# Side-chain swaps in a nanobody against an Aspergillus thioredoxin domain-containing protein

The target was a thioredoxin domain-containing protein from Aspergillus: MPVREVNTFQEFQEIINKDTPSVFDFCTDGCSSCKATSPRFEHLAEDIEGPEFYKLNVEKVPDAAHEAGITAMPTFITFKNGAKMDELIGAEPHRLQAFVEGAAKM

The starting nanobody, numbered sequentially rather than by an antibody scheme, was: EVQLQESGGGLVQAGGSLRLSCAASGSSISGLFVGWYRQAPGKQREVVAVILGPTFINYVDSVKGRFTISRDNAKNTVYLQMNSLKPEDTAVYYCNVDLGEGPGDYEWGKGTLVTVSS

Computed backbone of the complex, before any changes:
């Protein structure tokens, strides 16, 4: 599934409340660590079925990033039914496959 | 090479205020991700407040509404204004800059002690 960009707080709230697990890549422009991890995340989104995959720019949608508790970048969070189910903080691309596979089993 | 020096710590009574400063030298920290962290005795270092982009600022819940992080690019300095201090805020406070060249590429200050008495 292609990674879709989330551009509004309302859109974010609708997505995280779904029963389907949704995996978010929280980043911003000018983040070198984010650029190092984004291609891996997009590849996993094409390979792993089950979850939906999203990206969110914290400068464009700050209310969503505040609600998600973002304090480092990149941060990856899995949501389901309005709850934060798991998170991966920082640029650790070697851990990203296991993180996404975990979301697929939810 | 960036070097960070914290100042402004000390002993203060509960309900009081302190302002911490983190002066950077060696190169500019403008545009870099910066933050304040703290380590209380016997605890792990935890995030307090961060600036993660041109305008994005966030806080840990326990300090929200009481602490304010800011940056003065002209002075190459990051501040933490701490109001309504509580004894649980007692910790060594560190500033940190993310140099942006990979995981763990951070520069840390040496820390400044804040003690809040009851």
């Amino acid at each position: 599934m292609p990674v879709r960009e989330v551009n509004t707080f309302q859109e974010f709230q609708e997505i995280i409340n779904k029963d389907t697990p949704s995996v978010f890549d929280f980043c911003t422009d000018g983040c070198s660590s984010c650029k190092a991890t984004s291609p891996r995340f997009e590849h996993l989104a094409e390979d792993i079925e089950g979850p939906e995959f999203y990206k969110l720019n914290v400068e464009k949608v700050p209310d969503a990033a505040h609600e998600a508790g973002i304090t480092a970048m990149p941060t990856f969070i899995t949501f389901k039914n309005g709850a934060k189910m798991d998170e991966l903080i920082g640029a650790e691309p070697h851990r990203l496959q296991a993180f996404v596979e975990g979301a697929a089993k939810m | 090479e960036v070097q960070l020096q914290e100042s402004g710590g000390g002993l203060v009574q509960a309900g009081g205020s302190l302002r911490l400063s983190c002066a950077a030298s060696g190169s500019s920290i403008s545009g870099l991700f910066v933050g304040w962290y703290r380590q209380a005795p016997g605890k792990q270092r935890e995030v307090v407040a961060v600036i993660l982009g041109p305008t994005f600022i966030n806080y840990v819940d326990s300090v929200k509404g009481r602490f304010t992080i800011s940056r003065d690019n002209a002075k190459n300095t990051v501040y933490l204004q701490m109001n309504s201090l509580k004894p649980e805020d007692t910790a060594v406070y560190y500033c940190n800059v993310d140099l942006g060249e990979g995981p763990g590429d951070y520069e840390w200050g040496k820390g400044t002690l804040v003690t809040v008495s009851s």

Every structure and outcome described here was computed, and none was measured.

## Round 1

Pro54Tyr + Asn58Leu + Gly100Gln was predicted to diminish binding sharply relative to the starting nanobody, which remained the baseline. The binder's Asn58 had rested against target His66 and hydrogen-bonded to the backbone of target Ile70, a bond that a leucine side chain cannot make. Binder Pro54 had contacted target Glu59, and binder Gly100 had grazed target Ser32. The variant could not be placed reliably on the target, so losing that hydrogen bond was only a possible cause.

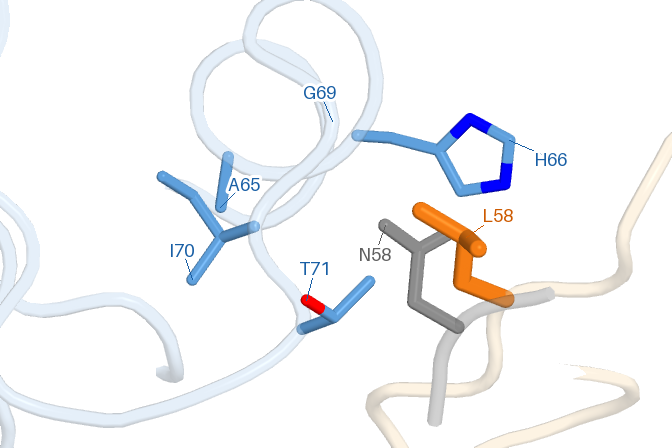
Asn58Leu is shown with the old side chain in gray, the new one in orange, and target residues including His66 and Ile70 in blue. These views use one predicted model apiece and draw its polar contacts as dashes; the discussion ignores those that don't recur across predictions.

## Round 2

Phe33Leu + Gly100Arg greatly diminished predicted binding and was dropped. In the binder's first recognition loop, CDR1, Phe33 had lain against target Thr28, Cys31 and Met73. Leucine offered less surface there, while arginine put a long, charged chain in place of a flexible glycine. No dependable binding mode emerged to separate these effects.

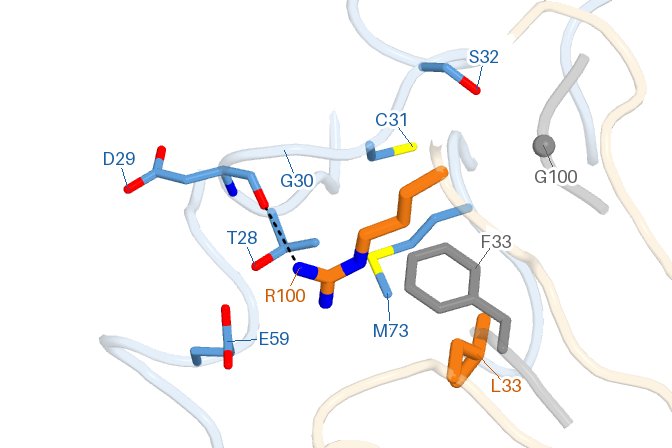
Phe33Leu and Gly100Arg appear with target Thr28, Cys31, Ser32 and Met73.

## Round 3

With Leu52Pro + Thr55Ser + Gly102Leu, binding was predicted to diminish steeply, and the baseline stood. In the binder's CDR2, Leu52 had nestled against target Ile70, Thr71, Ala72 and Met73, and Thr55 had formed backbone and side-chain hydrogen bonds with target Glu59. Binder Gly102 had only brushed target Ser33. Proline may have uncovered the largely nonpolar patch and distorted the loop, although the variant's position was too uncertain to tell.

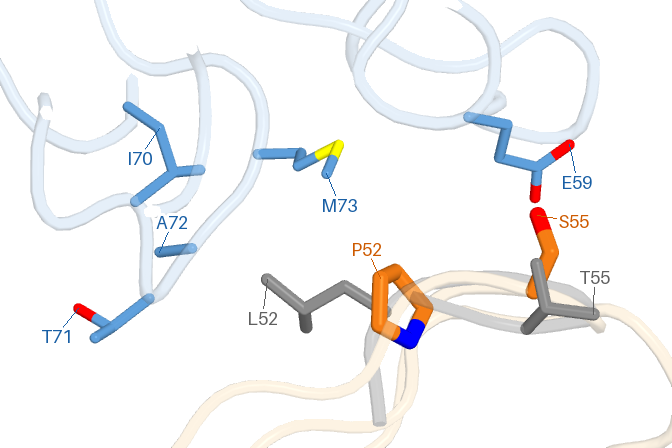
Leu52Pro and Thr55Ser are drawn with target Glu59 and Ile70 through Met73.

## Round 4

Gly53Gln + Phe56Leu + Pro103Lys was predicted to diminish binding severely and was set aside. The binder's Phe56 had spanned target Val58, Pro62, Ala65, His66 and Ile70, with a backbone hydrogen bond to target Glu59. Binder Gly53 had skimmed that glutamate, and binder Pro103 had leaned on target Ala91. A leucine plausibly covered less than the broad aromatic ring, but no trustworthy complex was available to confirm this.

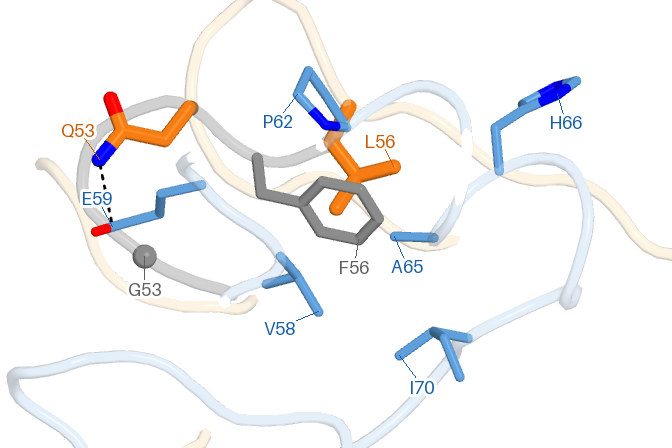
Phe56Leu and Gly53Gln are shown with target Val58, Glu59, Pro62 and His66.

## Round 5

Thr55Asn + Phe56Ile + Ile57Leu left predicted binding greatly diminished, so the baseline was kept. These neighboring binder residues had all made backbone hydrogen bonds, Thr55 and Phe56 to target Glu59 and Ile57 to target His66. Such bonds can survive a swap if the loop holds its shape. The new side chains may have disturbed that shape, though their contacts could not be established.

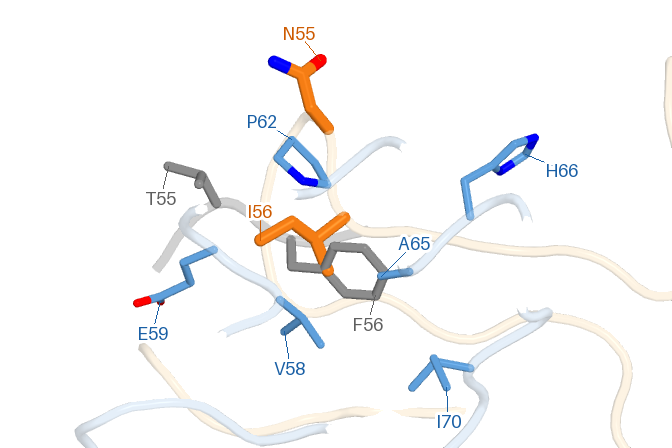
Phe56Ile and Thr55Asn appear with target Glu59, Pro62, Ala65 and His66.

## Round 6

Phe33Met + Leu52Tyr + Thr55Val was predicted to diminish binding by a wide margin and was discarded. Valine resembles threonine in shape but lacks the hydroxyl that binder Thr55 had offered target Glu59. Tyrosine may also have been too bulky where binder Leu52, like Phe33, had met target Met73. Both ideas remained inferences, since the variant found no convincing fit.

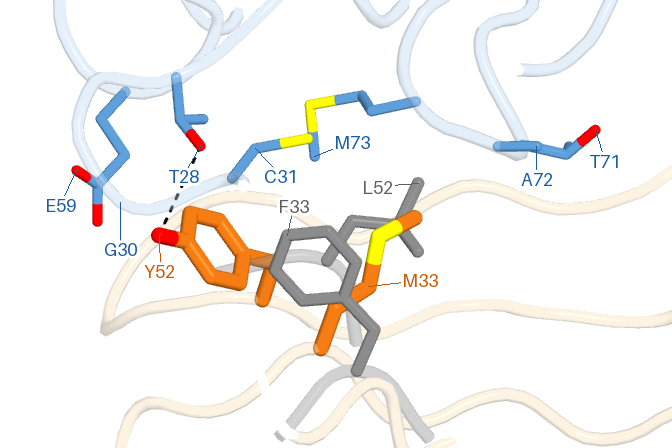
Leu52Tyr and Phe33Met are drawn with target Thr28, Cys31, Thr71 and Met73.

## Round 7

After Gly53Ser + Phe56Trp, predicted binding diminished sharply, and the baseline was unchanged. Tryptophan kept an aromatic ring at binder position 56 but may have been too large for the surface around target Pro62 and His66. Alternatively, the loop beside target Glu59 may have needed the backbone freedom of binder Gly53. The modelled complex was too doubtful to decide.

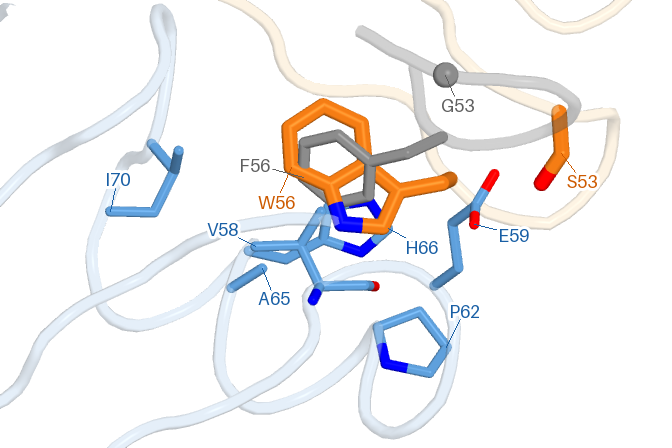
Phe56Trp and Gly53Ser are shown with target Glu59, Pro62, His66 and Ile70.

## Round 8

Pro54Ser + Thr55Ser + Ile57Thr was predicted to diminish binding heavily and was not kept. The original residues had held CDR2 against target Glu59 and His66. Smaller polar side chains could in principle have preserved the hydrogen bonds, yet no reliable arrangement appeared. The old contacts did not explain this, though a looser loop was one possibility.

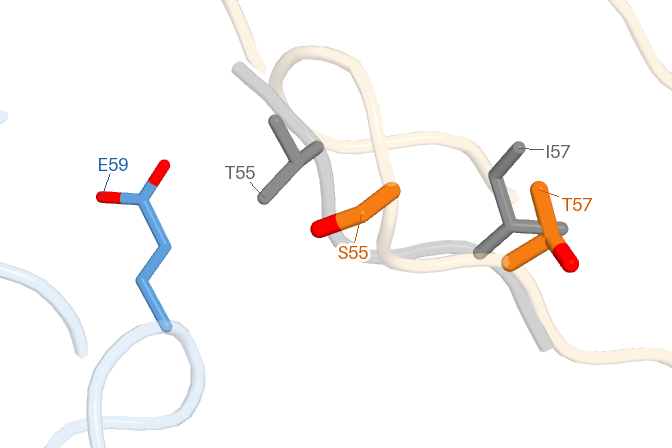
Ile57Thr and Thr55Ser appear with target Glu59.

## Round 9

Ser30Gly + Asp98Gln + Gly104Asn was predicted to boost binding, and all three swaps entered the baseline. In the binder's CDR3, Asp98 had made no lasting contact, whereas Gln98 hydrogen-bonded to target Ser33. Glutamine is longer than aspartate, is neutral, and can both donate and accept hydrogen bonds, which suits a serine hydroxyl. Binder positions 30 and 104 had no consistent target contact before or after. The new bond was a plausible explanation, but Asp98Gln was never tested alone.

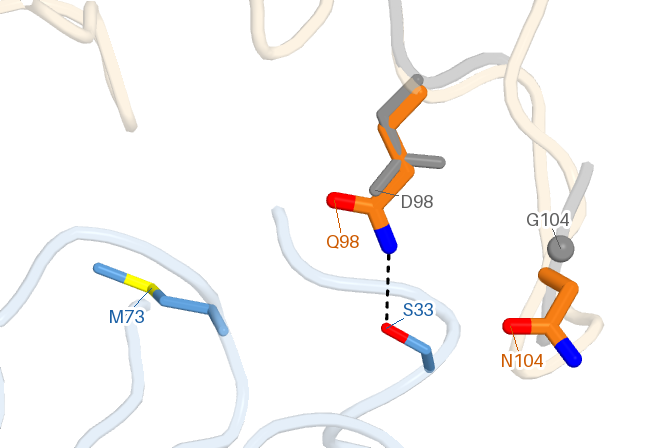
Asp98Gln and Gly104Asn are drawn with target Ser33 and Met73.

## Round 10

Thr55Glu + Phe56Asp + Gly100Leu was predicted to diminish binding drastically against the new baseline and was dropped. The first two swaps put negative charges where the binder had hydrogen-bonded to target Glu59, inviting repulsion and removing the aromatic ring. Leucine added bulk where binder Gly100 had grazed target Ser32 and Ser33. The variant's own contacts could not be resolved.

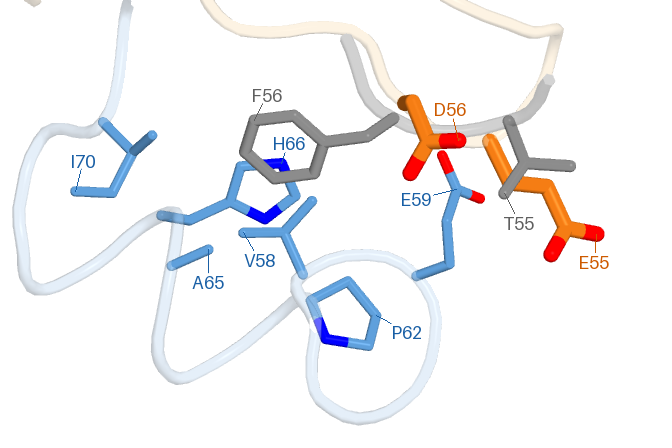
Phe56Asp and Thr55Glu, with the variant laid onto the earlier design's pose, are shown with target Val58, Glu59 and His66.

## Round 11

Val50Ala + Phe56Leu + Glu101Asp strongly diminished predicted binding, leaving the baseline in place. Each swap trimmed a binder side chain: Val50 had pressed on target Thr71, Phe56 had covered the patch around target Pro62, and Glu101 had just reached target Ser32 and Ser33. Even conservative swaps may together have removed too much contact, although no credible complex showed how.

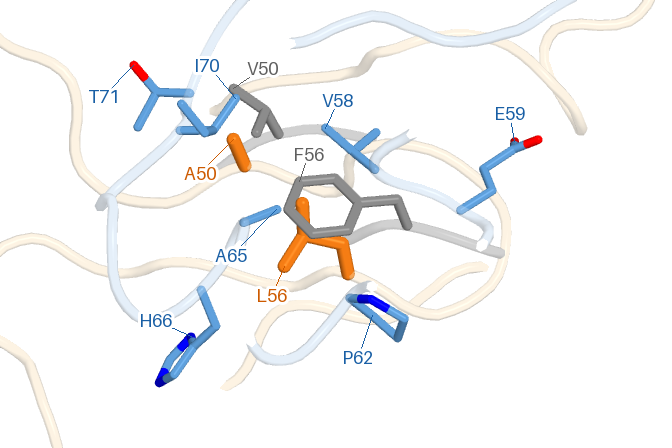
Phe56Leu and Val50Ala appear with target Pro62, His66, Ile70 and Thr71.

## Round 12

With Phe33Asn + Pro54Ala + Ile57Glu, predicted binding was boosted, and this variant became the baseline. Binder Ala54 made a backbone hydrogen bond to target Glu59, where proline had simply rested against it. Unlike proline, alanine has a backbone NH to donate. Binder Glu57 kept the backbone bond to target His66.

There were losses too. Binder Asn33 only brushed target Cys31 and Met73, and binder Phe56 gave up its bond to target Glu59 and its contact with target Ile70. The new bond may have helped, but serine and tyrosine at position 54 also had an NH and fared poorly in other combinations, so the gain belonged to the whole set.

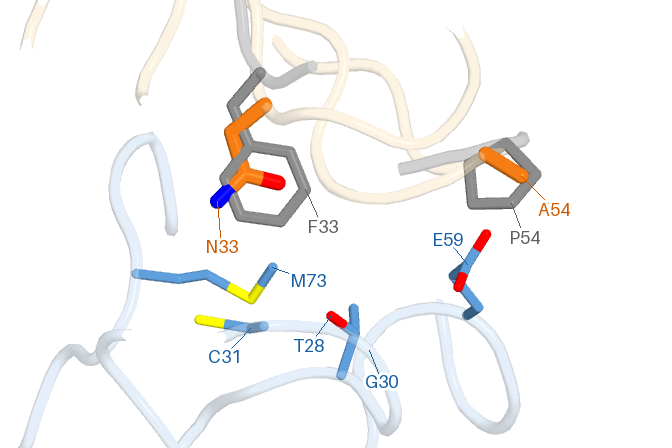
Phe33Asn and Pro54Ala are drawn with target Thr28, Cys31, Glu59 and Met73.

## Round 13

Phe56Leu + Asn58Val was predicted to diminish binding greatly and was not carried forward. Binder Leu56 still reached target Val58 and Pro62 but no longer Ala65 or His66. Binder Val58 stayed against target His66 but lost asparagine's hydrogen bond to the target Ile70 backbone. Elsewhere, binder Leu52 parted from target Ala72. A new backbone bond from binder Gly100 to target Ser33 apparently could not offset the thinner CDR2 interface.

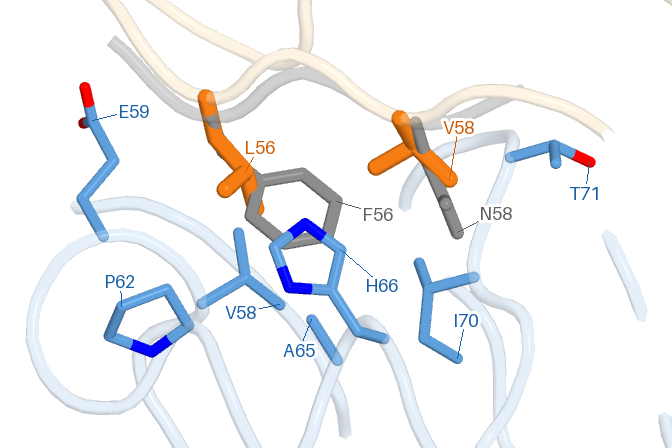
Phe56Leu and Asn58Val are shown with target Val58, Pro62, Ala65, His66 and Ile70.

## Round 14

For Phe56Asp + Glu101Asp, the prediction was severely diminished binding, and the baseline held. A small, charged aspartate was probably a poor match for target Val58, Pro62 and Ala65. Binder Glu101 had by now settled against target Ser33 and Ala36, so shortening it may also have mattered. The variant had no well-defined position on the target.

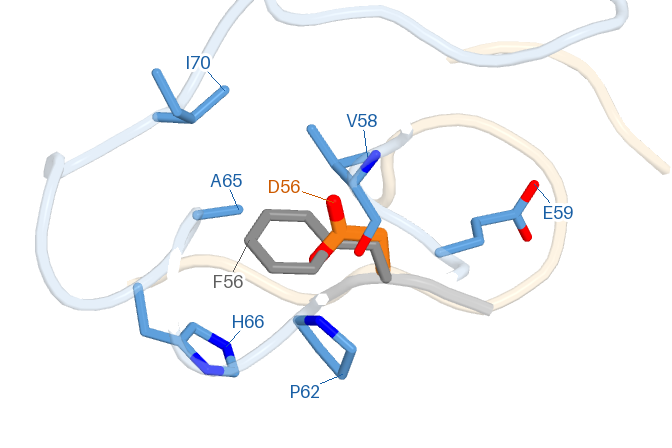
Phe56Asp, with the variant laid onto the earlier design's pose, appears with target Val58, Pro62, Ala65 and His66.

## Round 15

Gly31Asp + Leu99Ile was predicted to boost binding, and both swaps joined the baseline. Neither binder position engaged the target consistently, before or after. However, binder Pro103 gained contact with target Glu92, while binder Glu101 stopped resting on target Ser33. Isoleucine branches close to the backbone and may have subtly reshaped CDR3, but direct contacts did not explain the gain or single out either swap.

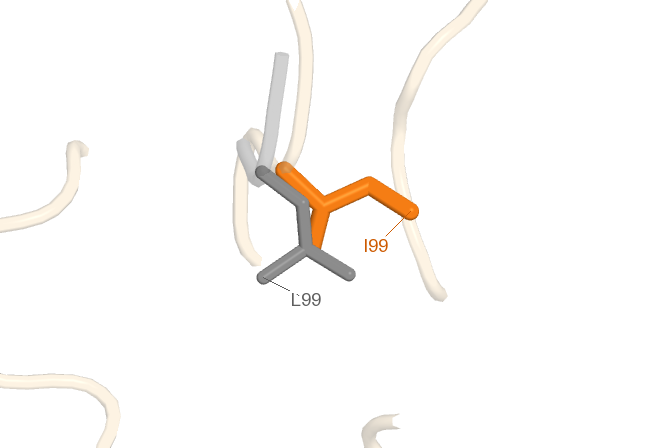
Leu99Ile is shown with no target residue close enough to be drawn.

## Round 16

Phe56Asn + Pro103Glu was predicted to diminish binding steeply, and the baseline was retained. A small polar amide replaced the binder ring that had covered target Val58, Pro62, Ala65 and His66. Binder Pro103 had sat against target Ala91 and Glu92, where another glutamate risked repulsion. Without a reliable placement, either swap could have been responsible.

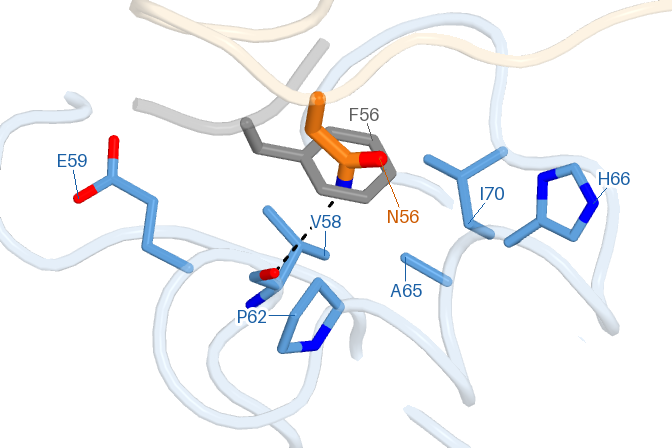
Phe56Asn is drawn with target Val58, Pro62, Ala65 and His66.

## The final design and what the predictions favor

The best design came from round 15 and was predicted to bind far better than the start. It carried Ser30Gly + Gly31Asp + Phe33Asn + Pro54Ala + Ile57Glu + Asp98Gln + Leu99Ile + Gly104Asn.

Its sequence was: EVQLQESGGGLVQAGGSLRLSCAASGSSIGDLNVGWYRQAPGKQREVVAVILGATFENYVDSVKGRFTISRDNAKNTVYLQMNSLKPEDTAVYYCNVQIGEGPNDYEWGKGTLVTVSS

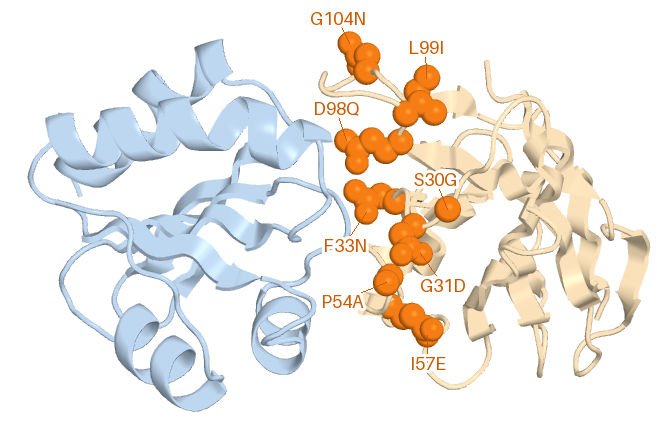
The whole final complex is shown with the target in pale blue, the binder in pale orange, and side chains that differ from the start as orange spheres.

CDR2 carried much of the confidently modelled interface. On the binder, the predictions favored phenylalanine at 56 against target Val58, Pro62, Ala65 and His66, leucine at 52 along target Ile70 to Met73, and valines at 47 and 50 on target Thr71. Hydrogen bonds surrounded this packing: binder Ala54 and Thr55 to target Glu59, the binder Glu57 backbone to target His66, and binder Asn58 to the target Ile70 backbone. Binder position 33 did not need a ring, since asparagine ultimately rested on target Met73.

In CDR3, the favored design had a neutral glutamine at 98, bonding to target Ser33 and the target Met73 backbone. Binder Glu101 lay against target Ser32 and Ala36, and binder Pro103 against target Ala91 and Glu92.

The predictions argued against replacing binder Phe56, Thr55 or Leu52, making position 58 nonpolar, charging position 103, or enlarging Gly53 or Gly100, though each was tested only alongside other swaps. They favored preserving CDR2's central packing and polar side chains while adjusting the residues around them.